Design review: a minibinder against bacillithiol transferase BstA

A glutamate on a loop of the bacterial bacillithiol transferase BstA was the most distinctive residue of this site. Flanked by a proline and an isoleucine, it lay within reach of two helices of the starting design, an 82-residue minibinder. All structures and effects on binding described here were estimated by modeling, and none was tested experimentally.

Target sequence: MTDPRYPVGKFVAPPSIDAGARQRWLAEVEQTPNNLRRAVDDLTTAQLDTPYREGGWTVRQVVHHVADSHMNSYIRFRLALTEDEPLIKPYAEDRWAELLDAKTAPIEASLLMLQALHQRWVLLLSSLSEPEWHRTFRHPEIGLMTLGNSLALYAWHGRHHVGHVLLVKNR

Starting binder sequence: DDELEDLLDSIVNNEDLFREFYFDFVGEDGDGNIDDEEFEAMMRFLRRLLQRIEENGGDEDLMERVRHTMARVRRIYEGHRR

A model of the two together, with the target as the first chain:
């Protein structure tokens, strides 16, 4: 409420990645494409091109960013499951958001990408064994990230950006 | 001050705390503006952290993570400034 950049608060690393917590986060990740679609469903073109705060991304850029971000995360899960502590390449999300398609493309393209991506992602996540949730990838800034912590992060990430859309919708 | 120095020492002694600091202080997404005051504070802290790591054995992995973080903070700040 006070800082529009963090409508649901900053991400806080969870104290544990136990099975109960993971089931809650998996359910959140499963619903993210539907939650985002519902949040944008009745917005006008003018609202889509409205920044969620002064100096921030437009709703359109937010939608495309969620697709880009979750595609990167989906790939990182696959790398961590098939390689030993792979070094992933982070991306410049702020610069990606300034590309022509991020600023102008119809949001349906990214909503469809998210829907399909999350269908496969959730199937993969639902199949993981306890040891697999403790596998890691290496992020050059964050360091080693377990898949369990990454699940928690992306459950939050969905709530976070739906929150940005709602800041515009509820004006 | 003393609270800042305690945090620096804590991170140097437990690199997992840098991940927690990263999410709390830096944030995950680059969609947020970093104003002049935030930028100065973030960069001052990160430069002091680099110095402290170097003084405490020079953990190359942690130092590289801090340098990458500084580059990210600068990129976001400069991209949104003008």
């Amino acid at each position: 409420m006070t800082d529009p950049r963090y409508p649901v608060g900053k991400f806080v690393a969870p104290p544990s990645i136990d099975a109960g917590a993971r089931q809650r986060w998996l359910a959140e990740v499963e619903q993210t494409p539907n939650n985002l679609r519902r949040a944008v469903d009745d917005l006008t073109t003018a609202q889509l091109d409205t920044p969620y705060r002064e100096g921030g991304w437009t709703v359109r850029q937010v939608v495309h960013h969620v697709a880009d971000s979750h595609m990167n995360s989906y790939i990182r899960f696959r790398l961590a499951l098939t390689e030993d502590e792979p070094l992933i390449k982070p991306y410049a999300e702020d610069r990606w958001a300034e590309l022509l398609d991020a600023k102008t493309a119809p949001i349906e393209a990214s909503l469809l990408m998210l829907q399909a991506l999350h269908q496969r992602w959730v199937l993969l996540l639902s199949s993981l064994s306890e040891p697999e949730w403790h596998r890691t990838f290496r992020h050059p800034e964050i360091g080693l990230m377990t898949l369990g912590n990454s699940l928690a992060l992306y459950a939050w990430h969905g709530r976070h950006h739906v929150g940005h859309v709602l800041l515009v919708k509820n004006r | 001050d003393d609270e800042l120095e305690d945090l620096l020492d804590s991170i140097v002694n437990n690199e997992d705390l840098f991940r927690e600091f990263y999410f709390d202080f830096v944030g995950e997404d680059g969609d947020g503006n970093i104003d002049d005051e935030e930028f100065e504070a973030m960069m001052r802290f990160l430069r002091r952290l680099l110095q402290r790591i170097e003084e405490n054995g020079g953990d190359e992995d942690l130092m590289e993570r801090v340098r990458h973080t500084m580059a990210r903070v600068r990129r976001i700040y400069e991209g949104h400034r003008r």

That glutamate was the target's E141. In the starting model, Y22 from the binder's second helix hydrogen-bonded to it, while R65 and R72 from the fourth helix met its backbone and its charge, respectively. Between those helices, a binder loop placed D29 among the target's H65, H157 and H161, and D31 beside its Y52, R53 and W57. Each round made a swap in the incumbent, the best design up to that point, and compared the two.

Round 1 tried F23L, and the computed call was that binding went far down. The binder's F23, on the second helix, had rested against a hydrophobic patch formed by the target's F11, I142, M145 and L153. With leucine there, the model could not place the binder reliably, so there were no new contacts to inspect. Leucine is also hydrophobic, but it is smaller and lacks a flat ring, and it probably could not span the patch. The starting design remained the incumbent.

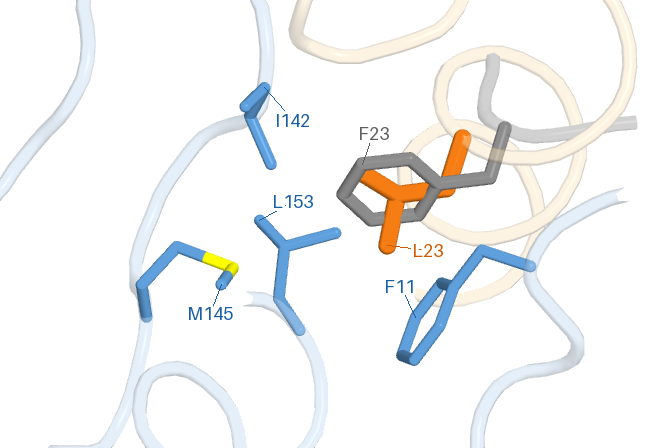
F23L beside the target's F11, I142, M145 and L153, with the old side chain in gray, the new one in orange and target residues in blue. These views use one predicted model apiece and draw its polar contacts as dashes; the text follows the consensus of the predictions, so the two can differ.

Round 2 introduced H68R, and the predicted interaction persisted essentially unaltered. Histidine at this position on the binder's fourth helix had leaned on the target's P140. Arginine kept that contact and also reached E141, but the binder's R72 lost its salt bridge to the same glutamate. The new arginine may simply have competed with its neighbor, offsetting any gain. The swap was not kept.

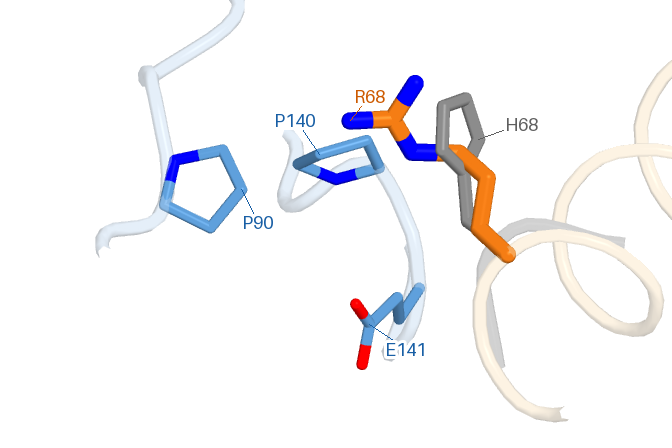
H68R with the target's P90, P140 and E141.

Round 3 made the T69K variant, which was predicted to be a weaker binder than the incumbent. The binder's T69, next along the fourth helix, had only grazed the target's E141, and lysine did no more, forming no salt bridge despite its opposite charge. The binder's H68 gained contact with E141, but its Y22 lost the hydrogen bond to that residue, F23 left the target's M145, and R75 stopped lying against the target's D94. A long, charged side chain seemed to disturb the surrounding fit without finding a partner. Threonine stayed.

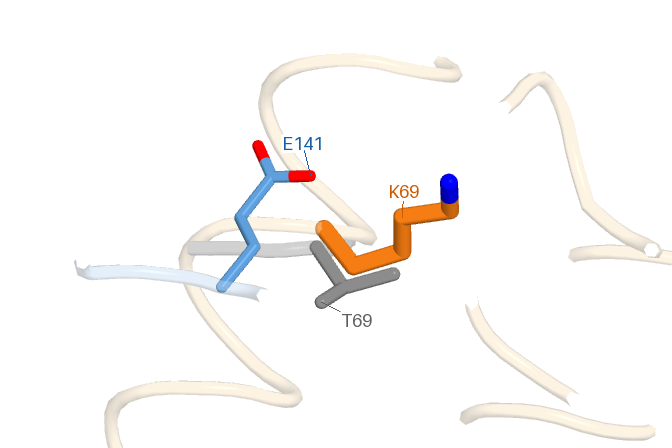
T69K with the target's E141.

Round 4 tested R75I, and of the two designs the incumbent was by far the better predicted binder. Farther along the fourth helix, the binder's R75 had lain along the target's A92, D94 and R95 and formed salt bridges with E93 and D94, despite the like charge of R95 nearby. The isoleucine variant yielded no trustworthy bound arrangement. A short, branched hydrocarbon offers neither arginine's reach nor its charge, which plausibly left this acidic stretch without a partner. Arginine was retained.

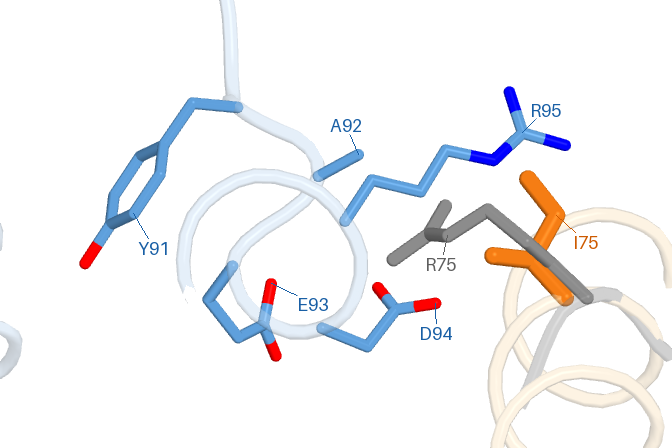
R75I, with the variant laid onto the earlier design's pose, beside the target's Y91, A92, E93, D94 and R95.

Round 5 brought in E28F, and predicted affinity turned out higher. In the loop after the binder's second helix, E28 had merely brushed the target's E93, I142 and Y154. Phenylalanine settled against the target's L153, W156 and H157, and the binder's R19 picked up a contact with the target's M145. The likely explanation was that a ring could bury itself against this largely nonpolar, aromatic helix face, where a carboxylate had found little to do. Removing a negative charge near E93 may also have helped. The E28F design became the incumbent.

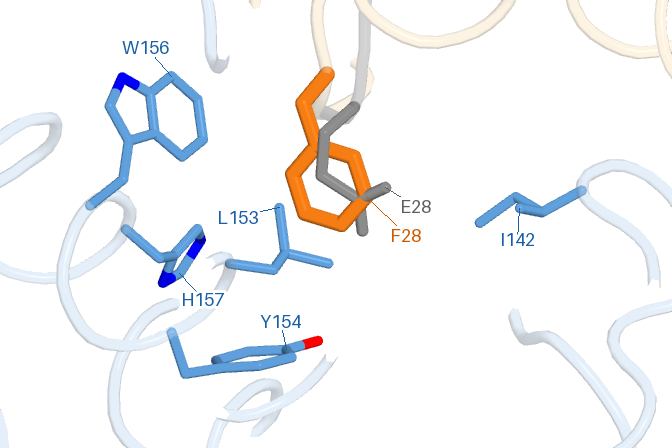
E28F with the target's I142, L153, Y154, W156 and H157.

Round 6 tried Q51E, and the modeled verdict was that binding stayed flat. Position 51, on the binder's third helix, had no consistent contact with the target as either glutamine or glutamate. The swap added a negative charge with little change in size, apparently too far from the interface to matter. It was not carried forward.

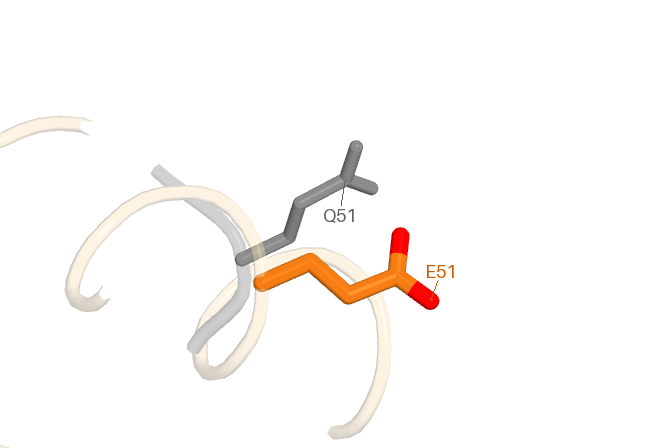
Q51E, with no target residue close enough to be drawn.

Round 7 introduced F23I, and the predicted interaction weakened sharply. Where the binder's phenylalanine had touched the target's F11, I142, M145 and L153, isoleucine reached only F11. The binder's F28 gained a contact with I142, but its R19 lost the one with M145. Isoleucine branches close to the backbone and appeared too short to cover the patch. Together with leucine, it suggested that hydrophobicity alone was insufficient here. The incumbent kept its phenylalanine.

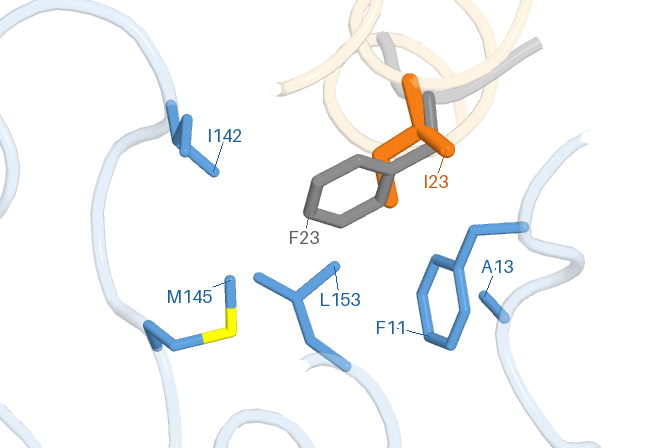
F23I with the target's F11, A13, I142, M145 and L153.

Round 8 made the M42L variant, whose computed binding was about the same as the incumbent's. Neither methionine nor leucine at this position on the binder's third helix engaged the target consistently. Elsewhere, the binder's N33 gained a hydrogen bond to the backbone of the target's G55, while its R19 lost touch with the target's M145. This conservative exchange seemed only to shuffle peripheral contacts, and it was set aside.

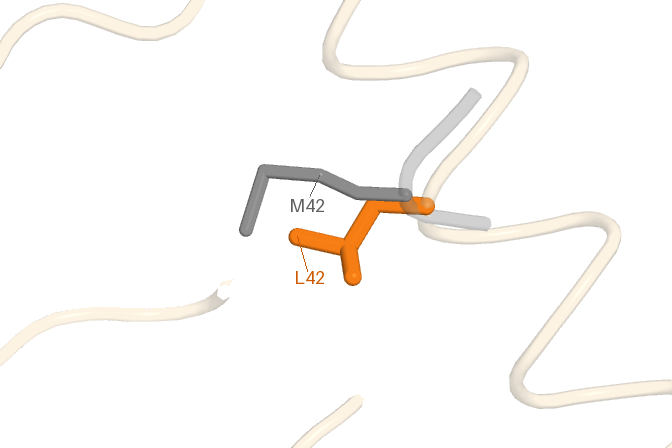
M42L, with no target residue close enough to be drawn.

Round 9 tested F23M, and of the two designs the model favored the incumbent. Methionine at the binder's position 23 preserved phenylalanine's contacts with the target's F11, I142 and L153, but missed M145. The predicted loss was plain, though smaller than with leucine or isoleucine. A long, flexible side chain could presumably reach across more of the patch than the branched ones, while still lacking the breadth and rigidity of a ring. Phenylalanine stayed again.

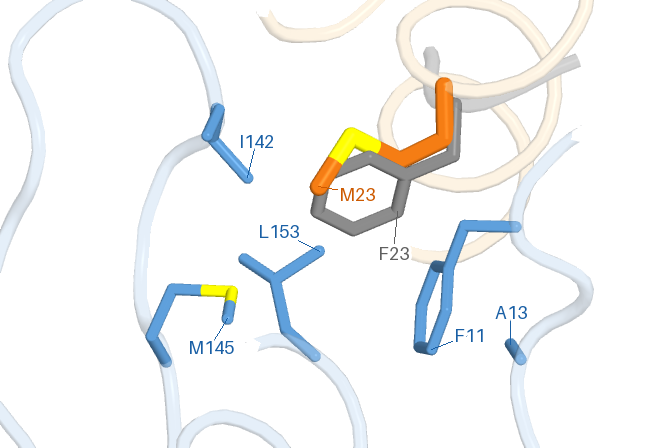
F23M with the target's F11, A13, I142, M145 and L153.

Round 10 brought in R65V, and predicted affinity turned out far lower. From the fourth helix, the binder's R65 had stretched along the target's P140, E141 and G143 and hydrogen-bonded to the backbone of E141 and I142. With valine, the model found no dependable placement for the binder. Arginine can donate hydrogen bonds to backbone carbonyls from a distance, whereas valine's side chain is short and cannot donate any, so the swap probably released the grip on this loop. It was dropped.

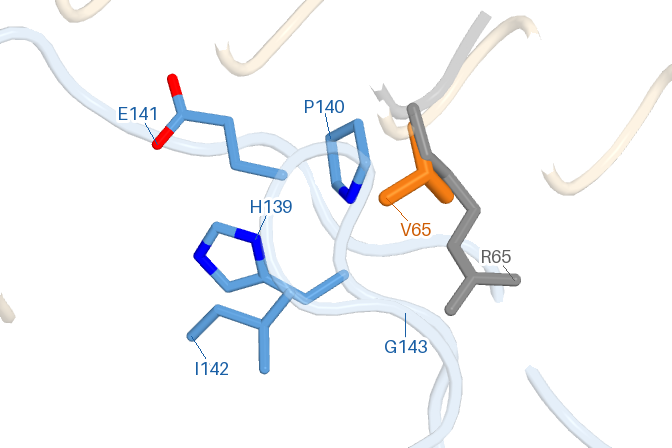
R65V with the target's H139, P140, E141, I142 and G143.

Round 11 tried E38A, and the computed call was that binding went down. The binder's E38, on the third helix, had formed a salt bridge with the target's R5, while alanine made no lasting contact. The binder's D29 also lost its hydrogen bonds to the target's H65 and H157, along with its close fit against H65. The salt bridge may therefore have helped hold the binder's loop in position, beyond supplying an attraction of its own. Glutamate was retained.

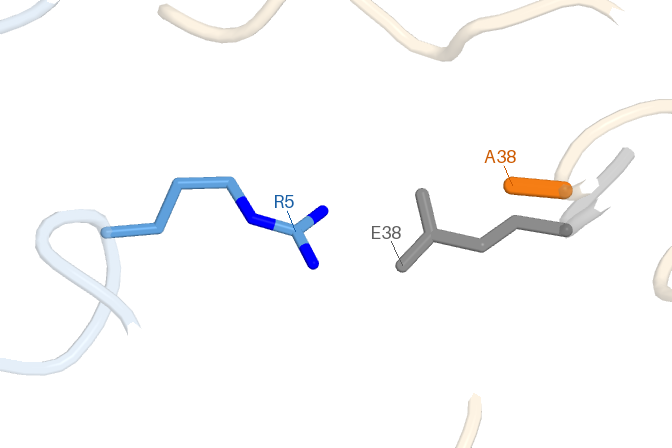
E38A with the target's R5.

Round 12 introduced T69V, and the predicted interaction strengthened. Threonine on the binder's fourth helix had hardly reached the target's E141, whereas valine sat against it. The gain came despite the loss of a hydrogen bond between the backbone of the binder's N33 and the target's R5. Valine has nearly the same shape as threonine, with a methyl in place of the hydroxyl, and it may have fitted the nonpolar portion of the glutamate better. That reading also agreed with the poor showing of the long, charged lysine. The E28F/T69V design became the incumbent.

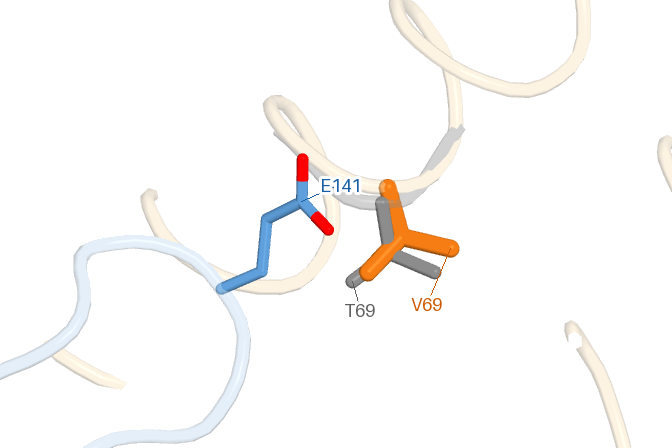
T69V with the target's E141.

Round 13 made the F21Y variant, which was expected to be a weaker binder than the incumbent. Position 21, on the binder's second helix, had no regular contact with the target before or after. Even so, the binder's F23 lost the target's M145, its R72 switched salt-bridge partners from the target's E93 to E141, and its R65 gained contact with the target's P140. The added hydroxyl might have disturbed the binder's own packing, but the contacts gave no clear cause. The swap was not kept.

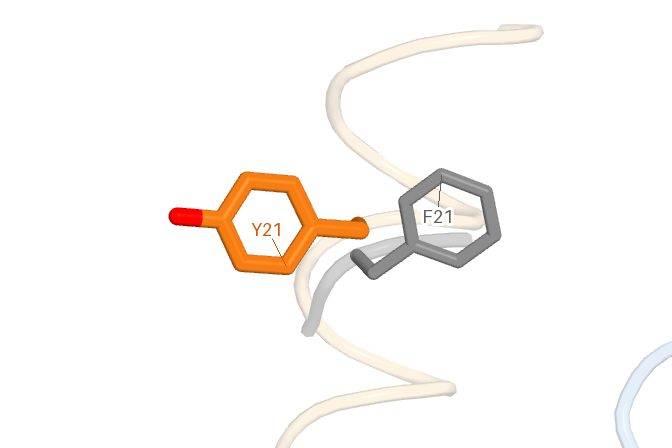
F21Y, with no target residue close enough to be drawn.

Round 14 tested R75K, and of the two designs the incumbent was predicted to bind far better. In the incumbent, the binder's R75 formed a salt bridge with the target's D94 and lay against A92 and R95. Lysine kept the salt bridge but lost the other contacts. Since both lysine and isoleucine fared badly, the position appeared to need more than either charge or hydrocarbon, most likely arginine's length and broad, flat guanidinium group. Arginine stayed.

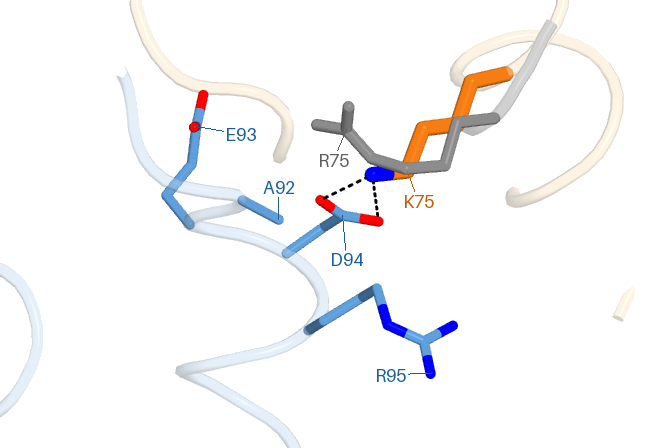
R75K with the target's A92, E93, D94 and R95.

Round 15 brought in D61E, and predicted affinity turned out essentially unchanged. Early in the fourth helix, the binder's D61 had bridged to the target's R138 in the starting model, but only skimmed it in the incumbent. The longer glutamate restored that salt bridge, and the backbone of the binder's N33 regained its hydrogen bond to the target's R5. Neither brought a net benefit, perhaps because charged pairs at the edge of an interface compete with water. The swap was not adopted.

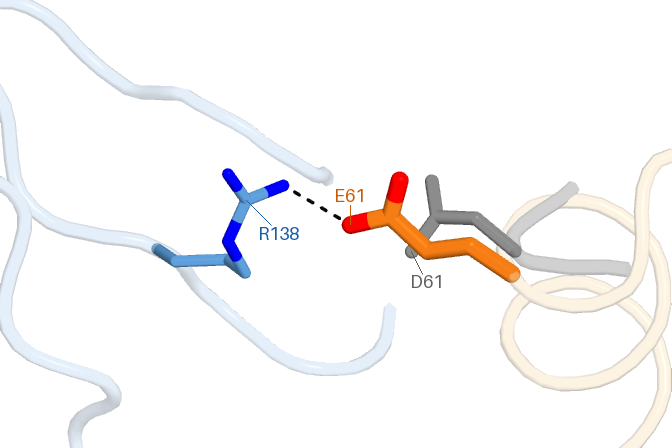
D61E with the target's R138.

The best design overall was E28F/T69V. It was predicted to bind far better than the starting design, and its interface was modeled with confidence.

Final binder sequence: DDELEDLLDSIVNNEDLFREFYFDFVGFDGDGNIDDEEFEAMMRFLRRLLQRIEENGGDEDLMERVRHVMARVRRIYEGHRR

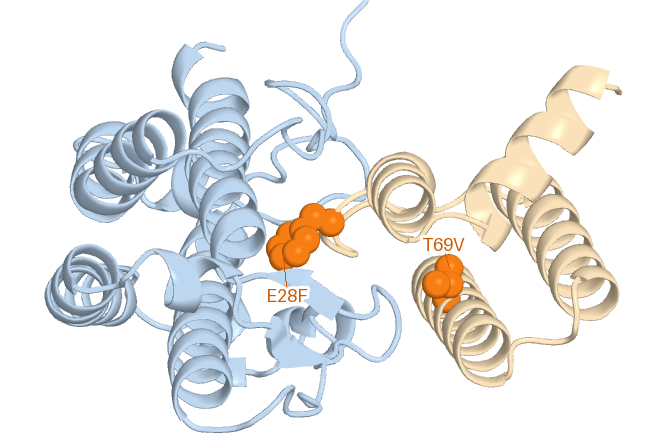
The whole final complex, with the target in pale blue, the binder in pale orange and the side chains that differ from the start as orange spheres.

Taken together, the predictions favored a binder that covered the target's hydrophobic surface with aromatic rings. Phenylalanine at binder position 23 spanned the target's F11, I142, M145 and L153, and phenylalanine at 28 extended the coverage over L153, Y154, W156 and H157. Around the target's E141, they favored arginine at binder position 65 to hold the loop backbone and a compact, nonpolar valine at 69. They also favored arginine at 75 against the target's A92, D94 and R95, and glutamate at 38 opposite its R5. The binder's R19, Y22, D24, D29, G30, D31, N33 and R72 supplied further polar contacts in the final model, but were never swapped, so their individual worth remained unknown.

The predictions argued against aliphatic substitutes for the ring at binder position 23, valine at 65, isoleucine or even lysine at 75, lysine at 69, alanine at 38 and tyrosine at 21. The swaps tried at 42, 51, 61 and 68 made little difference. On this target, modeled binding gained from side chains that fitted closely against the surface, while adding a charge near an opposite one was not enough.